# A minibinder against a yeast protein kinase

The target is a non-specific serine/threonine protein kinase from Saccharomycetales.

Target sequence: MSFLLDCFPCFSSQPELRINKSKFKILKLLGEGGFSYVYLVEASNGAHYALKKIRCPFGAESVKIAMTEVENYKEFHSPYIIRAIDSNIIQEDDGSKTVYILLPFFESSLQDIINSNVINDTKMDEVEVIRIFIGICRGLQNMHRHHISVNKHPTLTDLDSNNIDEGDEQDNLLLDNDDDDGESEIDTLPGLVNSGNNQGNDEDDDEFNDATELTSTIAYAHKDIKPSNVMLSKDGLPVLVDLGSCSKARVKAKTRSAAIAIQELAAEHCTLPYRAPELLDVKTGSKIDEKIDIWSLGCTLYALLYGCSPFEYEENENGASITLAISNGTLNFPKKGDLYSDELKSLIKMCIVIDPEERPSIEDVLSRALEVQSRIG

Starting minibinder, 69 residues: MTEIFRKMSREERRKLLERLREDARNELAADVFDRKLELLDEGTDKQMKKILRVVKSYELDNGGRIRPR

Predicted complex (target, then binder):
Amino acid sequence: MSFLLDCFPCFSSQPELRINKSKFKILKLLGEGGFSYVYLVEASNGAHYALKKIRCPFGAESVKIAMTEVENYKEFHSPYIIRAIDSNIIQEDDGSKTVYILLPFFESSLQDIINSNVINDTKMDEVEVIRIFIGICRGLQNMHRHHISVNKHPTLTDLDSNNIDEGDEQDNLLLDNDDDDGESEIDTLPGLVNSGNNQGNDEDDDEFNDATELTSTIAYAHKDIKPSNVMLSKDGLPVLVDLGSCSKARVKAKTRSAAIAIQELAAEHCTLPYRAPELLDVKTGSKIDEKIDIWSLGCTLYALLYGCSPFEYEENENGASITLAISNGTLNFPKKGDLYSDELKSLIKMCIVIDPEERPSIEDVLSRALEVQSRIG
Amino acid sequence: MTEIFRKMSREERRKLLERLREDARNELAADVFDRKLELLDEGTDKQMKKILRVVKSYELDNGGRIRPR
Repeated sequence: MSFLLDCFPCFSSQPELRINKSKFKILKLLGEGGFSYVYLVEASNGAHYALKKIRCPFGAESVKIAMTEVENYKEFHSPYIIRAIDSNIIQEDDGSKTVYILLPFFESSLQDIINSNVINDTKMDEVEVIRIFIGICRGLQNMHRHHISVNKHPTLTDLDSNNIDEGDEQDNLLLDNDDDDGESEIDTLPGLVNSGNNQGNDEDDDEFNDATELTSTIAYAHKDIKPSNVMLSKDGLPVLVDLGSCSKARVKAKTRSAAIAIQELAAEHCTLPYRAPELLDVKTGSKIDEKIDIWSLGCTLYALLYGCSPFEYEENENGASITLAISNGTLNFPKKGDLYSDELKSLIKMCIVIDPEERPSIEDVLSRALEVQSRIG
Repeated sequence: MTEIFRKMSREERRKLLERLREDARNELAADVFDRKLELLDEGTDKQMKKILRVVKSYELDNGGRIRPR
């Protein structure tokens, strides 16, 4: 029923769609899930974009979920994370709402490269692998250490004394920074906390804003890291896409009901061969955090090298249950024809650690990846 | 999807791969499906394993379209 596209040949013209002040032709459907649809569209100047359409049939709650996704596409300022170009919300004749998100179009993903390598018996060389891996790490770093403006206003200079502009204020941004009680920061002022990792972040590049801008750091997690969610720009830059599951990373399963809800949400939105073991059987009282992305990152690197996740490898080679292999952290490398260095494999090994508290941070992974890059050349 | 693919006849597999080729997002994906169609014609167990590995990375969406997992 999502078929604003020609479900069968129309007699005359291609469908057109207007997003705010711009017109687009719908060229084809790229994907459909739940109540969301992604189209390839063409602007008046011939440029191609992706258009995500999210139907909100169940009142305010479904609208809130869709608008959260819209905000995700605006929150991160990094060349390694996709950003929305435009968005709009439309009320339909039946009173339901539809959210449109205009996004850059990327022609190919890491999954496309992996599939080509598998079918053609080819391998990506280590220099290209480590370059892509580092880019993914930089995108995740931006997300895991997301800087938000606590008291943003139109002057961009005044702090808590005035709330001049409500355009950028998100209720959930201002109120619930409790995921990090040890944030300790005197969290008063300087905009960005530049804890020795200001490279590559567009936010850092902005300039040394003076002390009038308030920021804090909140960990966000992508929650669905996998090769098909890493696109390649025309310049070969890896770009994290599909921010539909992206949200605050840190949550505690305080009750049995909360634990079940976290587990079910992960089952629906995090792809099993890339899903961290703490999400398979969420225990009451446990804490879930951004380390789930570190596990998925390791699986993604493994897939880039060997064609599938380590747990798909166990299923393919040994008939193992994927769920059991994940729970055991079973990590084996091909014995024949494996030309990849121990250094590159060490990046996979450091990510695929059962205990999330022992699993490294994205900063630790990125630091090690840069060392590996210097050795490889 | 893998078990369904294994139970298909060769002709059914060909039709599925041809549909996936038509829906391919880009030329790289289209070339992969062209290569799979060649491997299907060869019919060896080794080539079937390669086809199956890539089929595992797909699922059906709500509209019946094939999409990456």

The binder's third and fourth helices lie against the target helix bearing D112, N115, S116, V118 and I119. Binder L28, V32 and V54 supply nonpolar contacts, while K50 and K56 form salt bridges with target D121 and E315. In a nearby binder loop, R25 and N26 hydrogen-bond to the target backbone at F106 and E107.

All structures and effects here come from computer prediction, and real binding may differ. Each mutant is compared with the baseline, the best design up to that point.

## The paired helices

Would the L28I, L60N, N62R mutant outcompete the starting design?

Prediction: yes, plausibly it would. Binder L60 had no stable partner. In the adjusted pose, N60 rests against target T271 and P273 and hydrogen-bonds to E312 and, through its backbone, K226. A small amide probably suits this partly charged patch, though the three substitutions are not separated. Binder I28 keeps only target D112 of leucine's partners, and R62 merely grazes target E32. This mutant becomes the baseline.

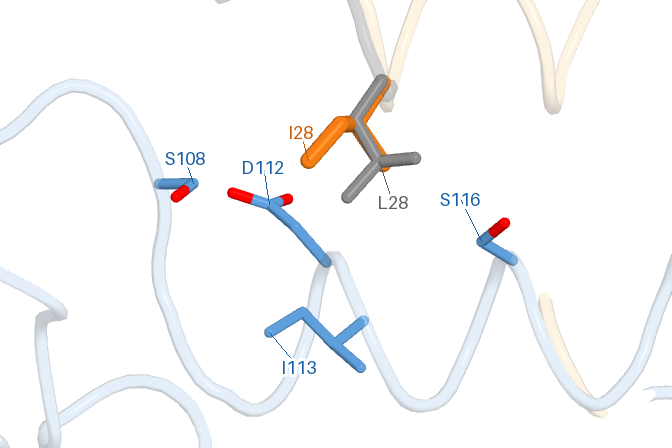
L28I beside target S108, D112, I113 and S116, with the old side chain gray, the new one orange and target residues blue. Dashes in these pictures mark polar contacts in a single prediction; the text follows the consensus of the predictions, so the two can differ.

Is the V32N, R67Y mutant an improvement?

Prediction: no, it is a large step backward, with no reliable placement on the target. Binder V32 lay against target N115, S116 and I119, whereas R67 had no lasting contact. A polar amide may sit poorly beside I119, although the new tyrosine could also contribute.

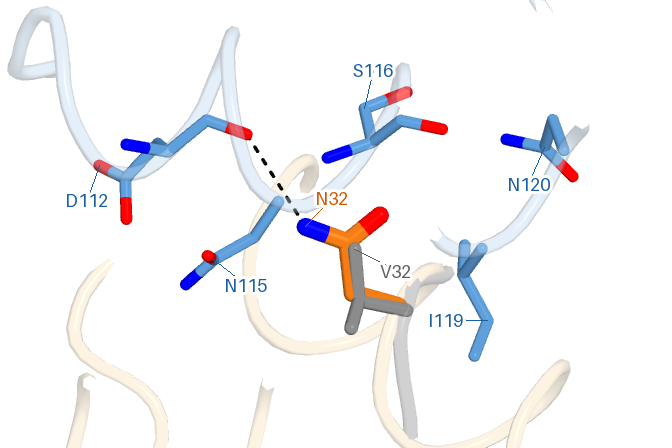
V32N near target N115, S116 and I119.

Would the binder bind better or worse after V32A, K36E and R65K?

Prediction: neither, it should be similar. The pose moves, and binder A32 only brushes target S116 and I119. Binder E36 meets target I119 as lysine did, suggesting that this contact needs no particular charge. Binder K65 loses arginine's faint touch on target G33 and G34. The baseline stays.

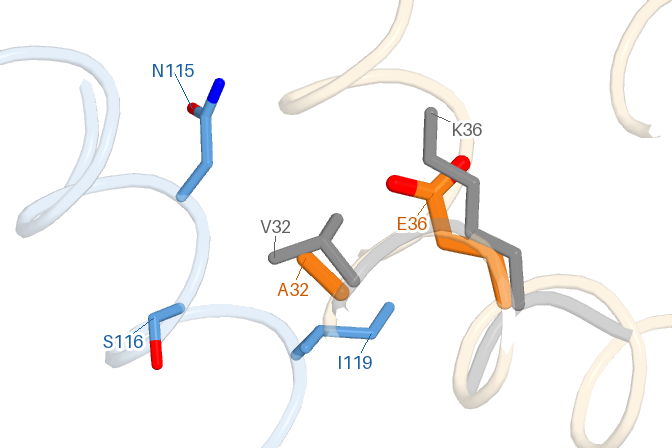
V32A and K36E with target N115, S116 and I119.

## The binder's loop and fourth helix

Would the R25L, N26K, N60L mutant outcompete the baseline?

Prediction: no, it would plausibly lose by a wide margin, and no dependable complex emerges. Binder R25 had a backbone hydrogen bond to target K28, N26 bonded to target E107 and D112, and N60 to target E312. The starting design docked with L60, so suspicion leans toward the loop, where lysine may be too long to replace asparagine.

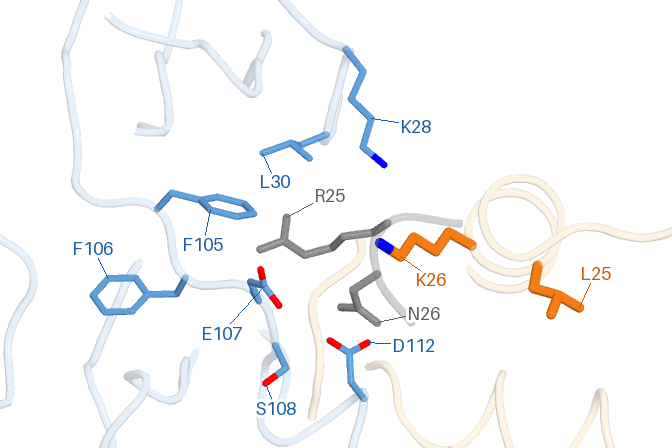
R25L and N26K laid onto the earlier design's pose, near target K28, E107 and D112.

Does the K56R, E59D mutant improve on the baseline?

Prediction: yes, it is an improvement. Binder R56 keeps lysine's salt bridge to target E315, though not its contact with E312, and binder V54 gains contact with target I119. Binder position 59 has no regular partner either way. Arginine's broad charged group may suit this acidic patch, but the contacts do not clearly explain the gain. Both substitutions carry forward.

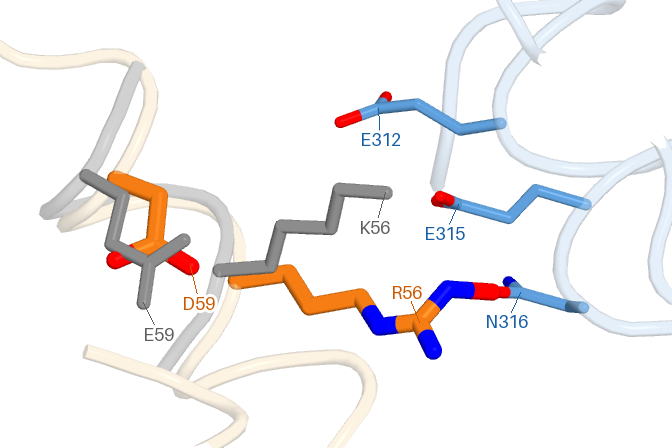
K56R and E59D with target E312, E315 and N316.

Should binding be better or worse after N60H and R62Y?

Prediction: worse, apparently. Binder H60 still meets target P273 but lacks asparagine's hydrogen bonds to K226 and E312. In the current baseline, binder R62 bonds to the backbone of target E268 and leans on H269, while Y62 only skims target E32. The binder also moves, losing contacts with target V118 and I119. The rings seem to be poor substitutes for the original hydrogen-bond donors.

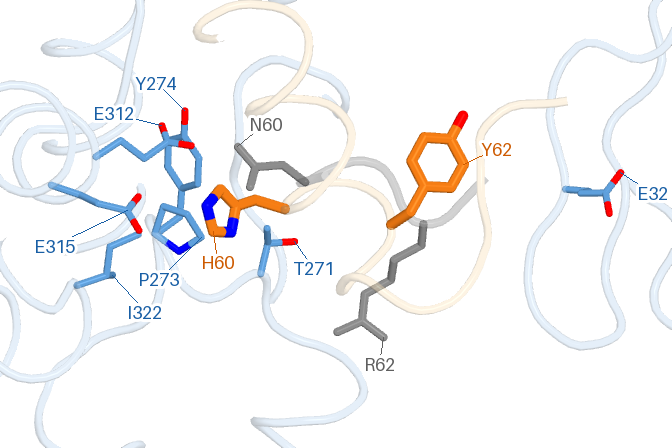
N60H and R62Y with target E32, T271, P273 and E312.

Would the A29M, R56I, R62H mutant beat the baseline?

Prediction: no, plausibly it would lose. Binder M29 reaches target D112 and N115, where alanine hardly touched D112. However, I56 cannot form the salt bridge to target E315, and H62 leaves target E268 and H269 for glancing contact with L30 and G31. Binder S57 also loses target Q111 and N115. The lost polar contacts probably outweigh the added packing.

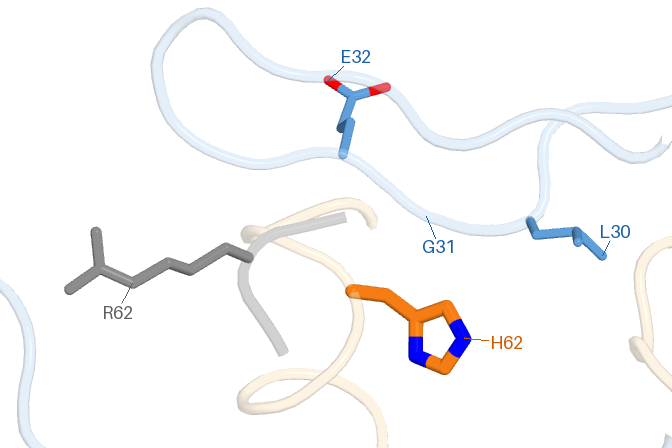
R62H near target L30, G31 and E32, with the old binder laid onto the new pose.

## The loops and their neighbors

Is the R25L, N26H, G63I mutant an improvement?

Prediction: no, it is a major step backward, without a trustworthy pose. Binder R25 had bonded to the backbone of target F106, and N26 to target E107 and D112. Leucine has no side-chain donor, and histidine may not match asparagine's geometry. Binder G63 scarcely met target E32, but isoleucine could restrict that loop's flexibility.

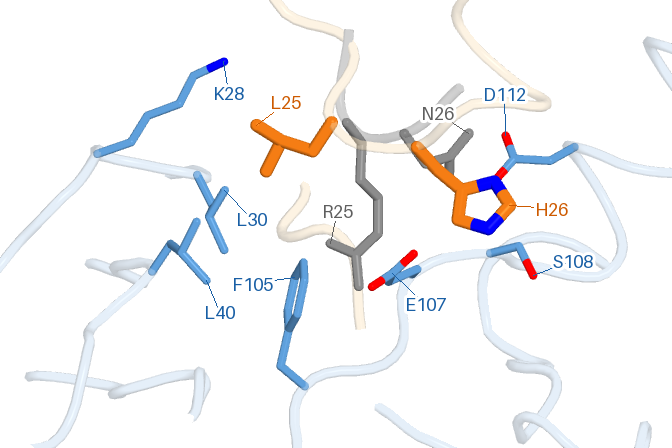
R25L and N26H near target F105, E107 and D112.

Would binding be better or worse after I51M and R69Y?

Prediction: much worse, apparently. Binder M51 loses isoleucine's slight contact with target I119. Binder R69 had no settled partner, whereas Y69 enters a largely hydrophobic pocket including target V38, A50, I82, F106 and M231. The pose changes, separating binder R25 from target F106 and binder V54 from target I119, although new salt bridges appear. The contacts alone do not explain so large a decline.

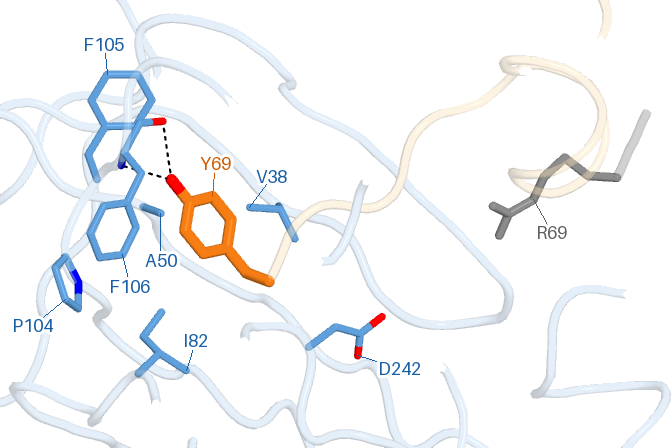
R69Y among target V38, A50, I82 and F106, with the old binder laid onto the new pose.

Would the R25K, S57R mutant outcompete the baseline?

Prediction: no, it would plausibly fall far behind. Binder K25 trades a hydrogen bond to the backbone of target F106 for a salt bridge with D112. Binder S57 sat against target Q111 and bonded to N115, while R57 pairs with target E315. As the binder moves, its N60 loses target K226, P273 and E312. The new charge pairs may come at the expense of the overall fit.

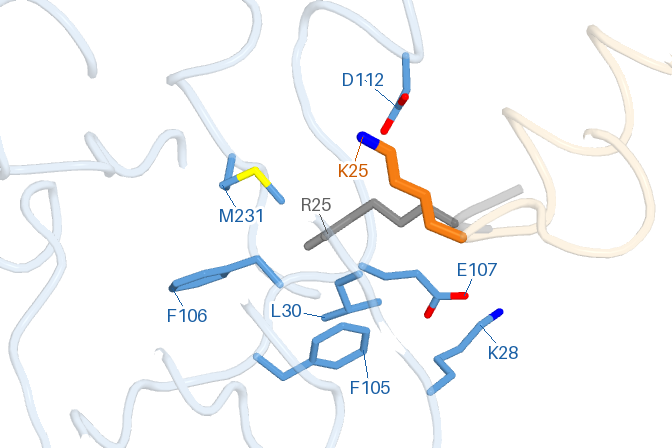
R25K with target F106, E107 and D112.

Does the N26L, N60S mutant improve on the baseline?

Prediction: no, it is a large step backward, with no convincing bound arrangement. Binder L26 cannot make asparagine's side-chain hydrogen bonds at target E107 and D112. Binder S60 may be too short to reach target E312 as N60 did. Either loss could matter.

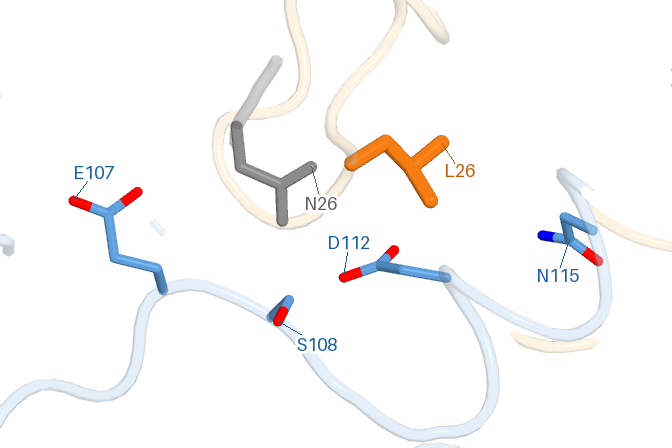
N26L laid onto the earlier design's pose, near target E107 and D112.

## Around target V118 and I119

Would the binder bind better or worse after K36A and R53I?

Prediction: much better. Binder A36 retains contact with target I119. Binder I53 stays against target V118, giving up arginine's hydrogen bond to the backbone of Y306. In the altered pose, binder T2 bonds to target E315, while binder V54 leaves target V118 and I119. Compact nonpolar side chains plausibly suit this hydrophobic patch better than long charged ones, though neither substitution can be credited alone. This becomes the baseline.

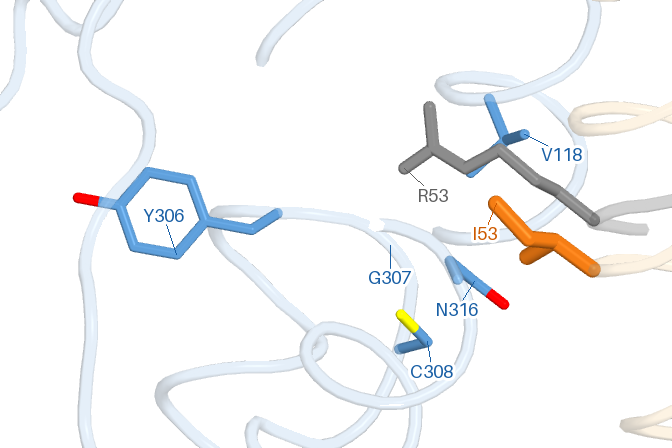
R53I with target V118, Y306 and G307.

Would the V32H, A36W mutant outcompete this baseline?

Prediction: no, plausibly it would lose heavily. Binder H32 keeps target S116 and I119 but loses N115, and W36 meets target I119 as alanine did. The binder shifts, and its T2 separates from target E315. The bulky rings may crowd a surface that accommodates valine and alanine.

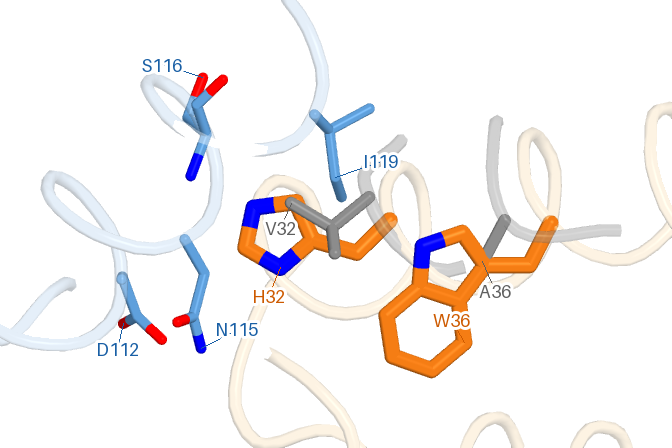
V32H and A36W with target N115, S116 and I119.

Is the I51E, V54D mutant an improvement?

Prediction: no, it is a severe step backward, and its placement is uncertain. Binder I51 lightly touched target I119, and V54 rested on target N115. Carboxylates here would probably shed water without finding a positive partner, and could also destabilize the binder's helix packing.

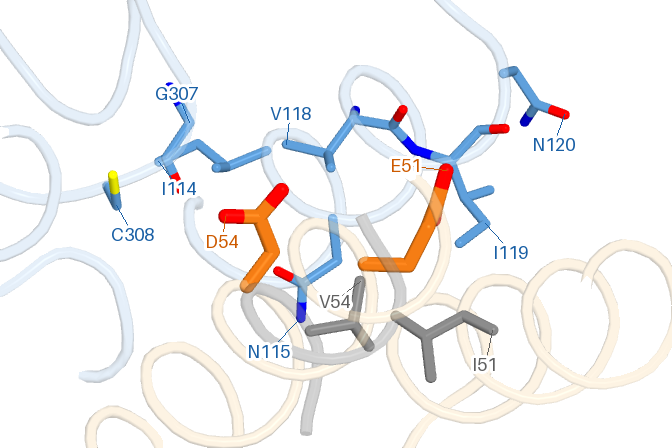
V54D and I51E laid onto the earlier design's pose, near target N115, V118 and I119.

Should binding be better or worse after I28V, K50G and S57G?

Prediction: worse, apparently. Binder V28 preserves contact with target D112. Binder G50 loses lysine's packing against target V118 and its salt bridge to D121, although binder K46 takes over that pairing as the pose changes. Binder G57 loses serine's hydrogen bond to target N115. The glycines remove contacts and probably loosen the fourth helix.

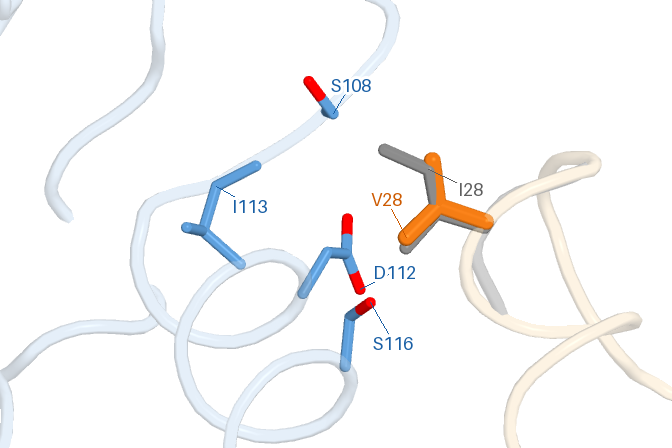
I28V with target D112, I113 and S116.

## What this target wants

The best design overall carries L28I, K36A, R53I, K56R, E59D, L60N and N62R. It is predicted to bind far better than the start, with a confidently modelled interface.

Final sequence: MTEIFRKMSREERRKLLERLREDARNEIAADVFDRALELLDEGTDKQMKKILIVVRSYDNDRGGRIRPR

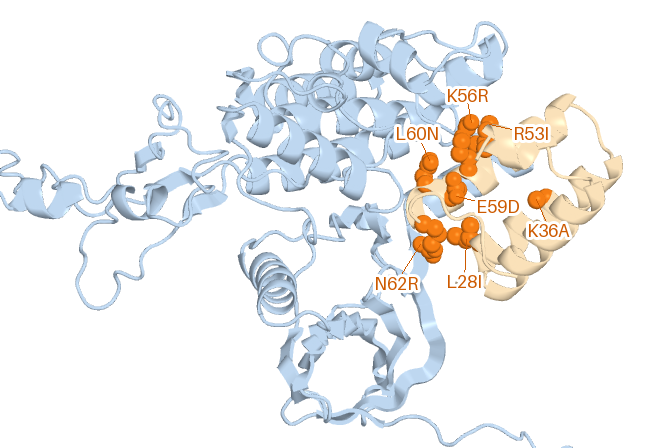
The final complex, with the target pale blue, the binder pale orange and side chains that differ from the start as orange spheres.

The predictions favor modest nonpolar side chains along the target helix bearing N115, V118 and I119: binder V32, A36, L39, I53 and V54. Alanine at binder position 32 and glutamate at 36 appear tolerable together.

Around that patch, they favor well-placed polar groups. Binder R25 and N26 hold the target near K28, L30, E107 and D112, and every mutant altering either fares far worse, though always with other substitutions. Binder S57 bonds to target N115, and N60 to target E312. Binder K49, K50 and R56 meet target E317, D121 and E312/E315 respectively, while binder D61 pairs with target K226.

The predictions argue against asparagine at binder position 32, bulky rings at 32 and 36, acids at 51 and 54, and glycines at 50 and 57, each judged in combination. They also caution that a filled pocket or a new salt bridge need not help when the existing contacts are displaced.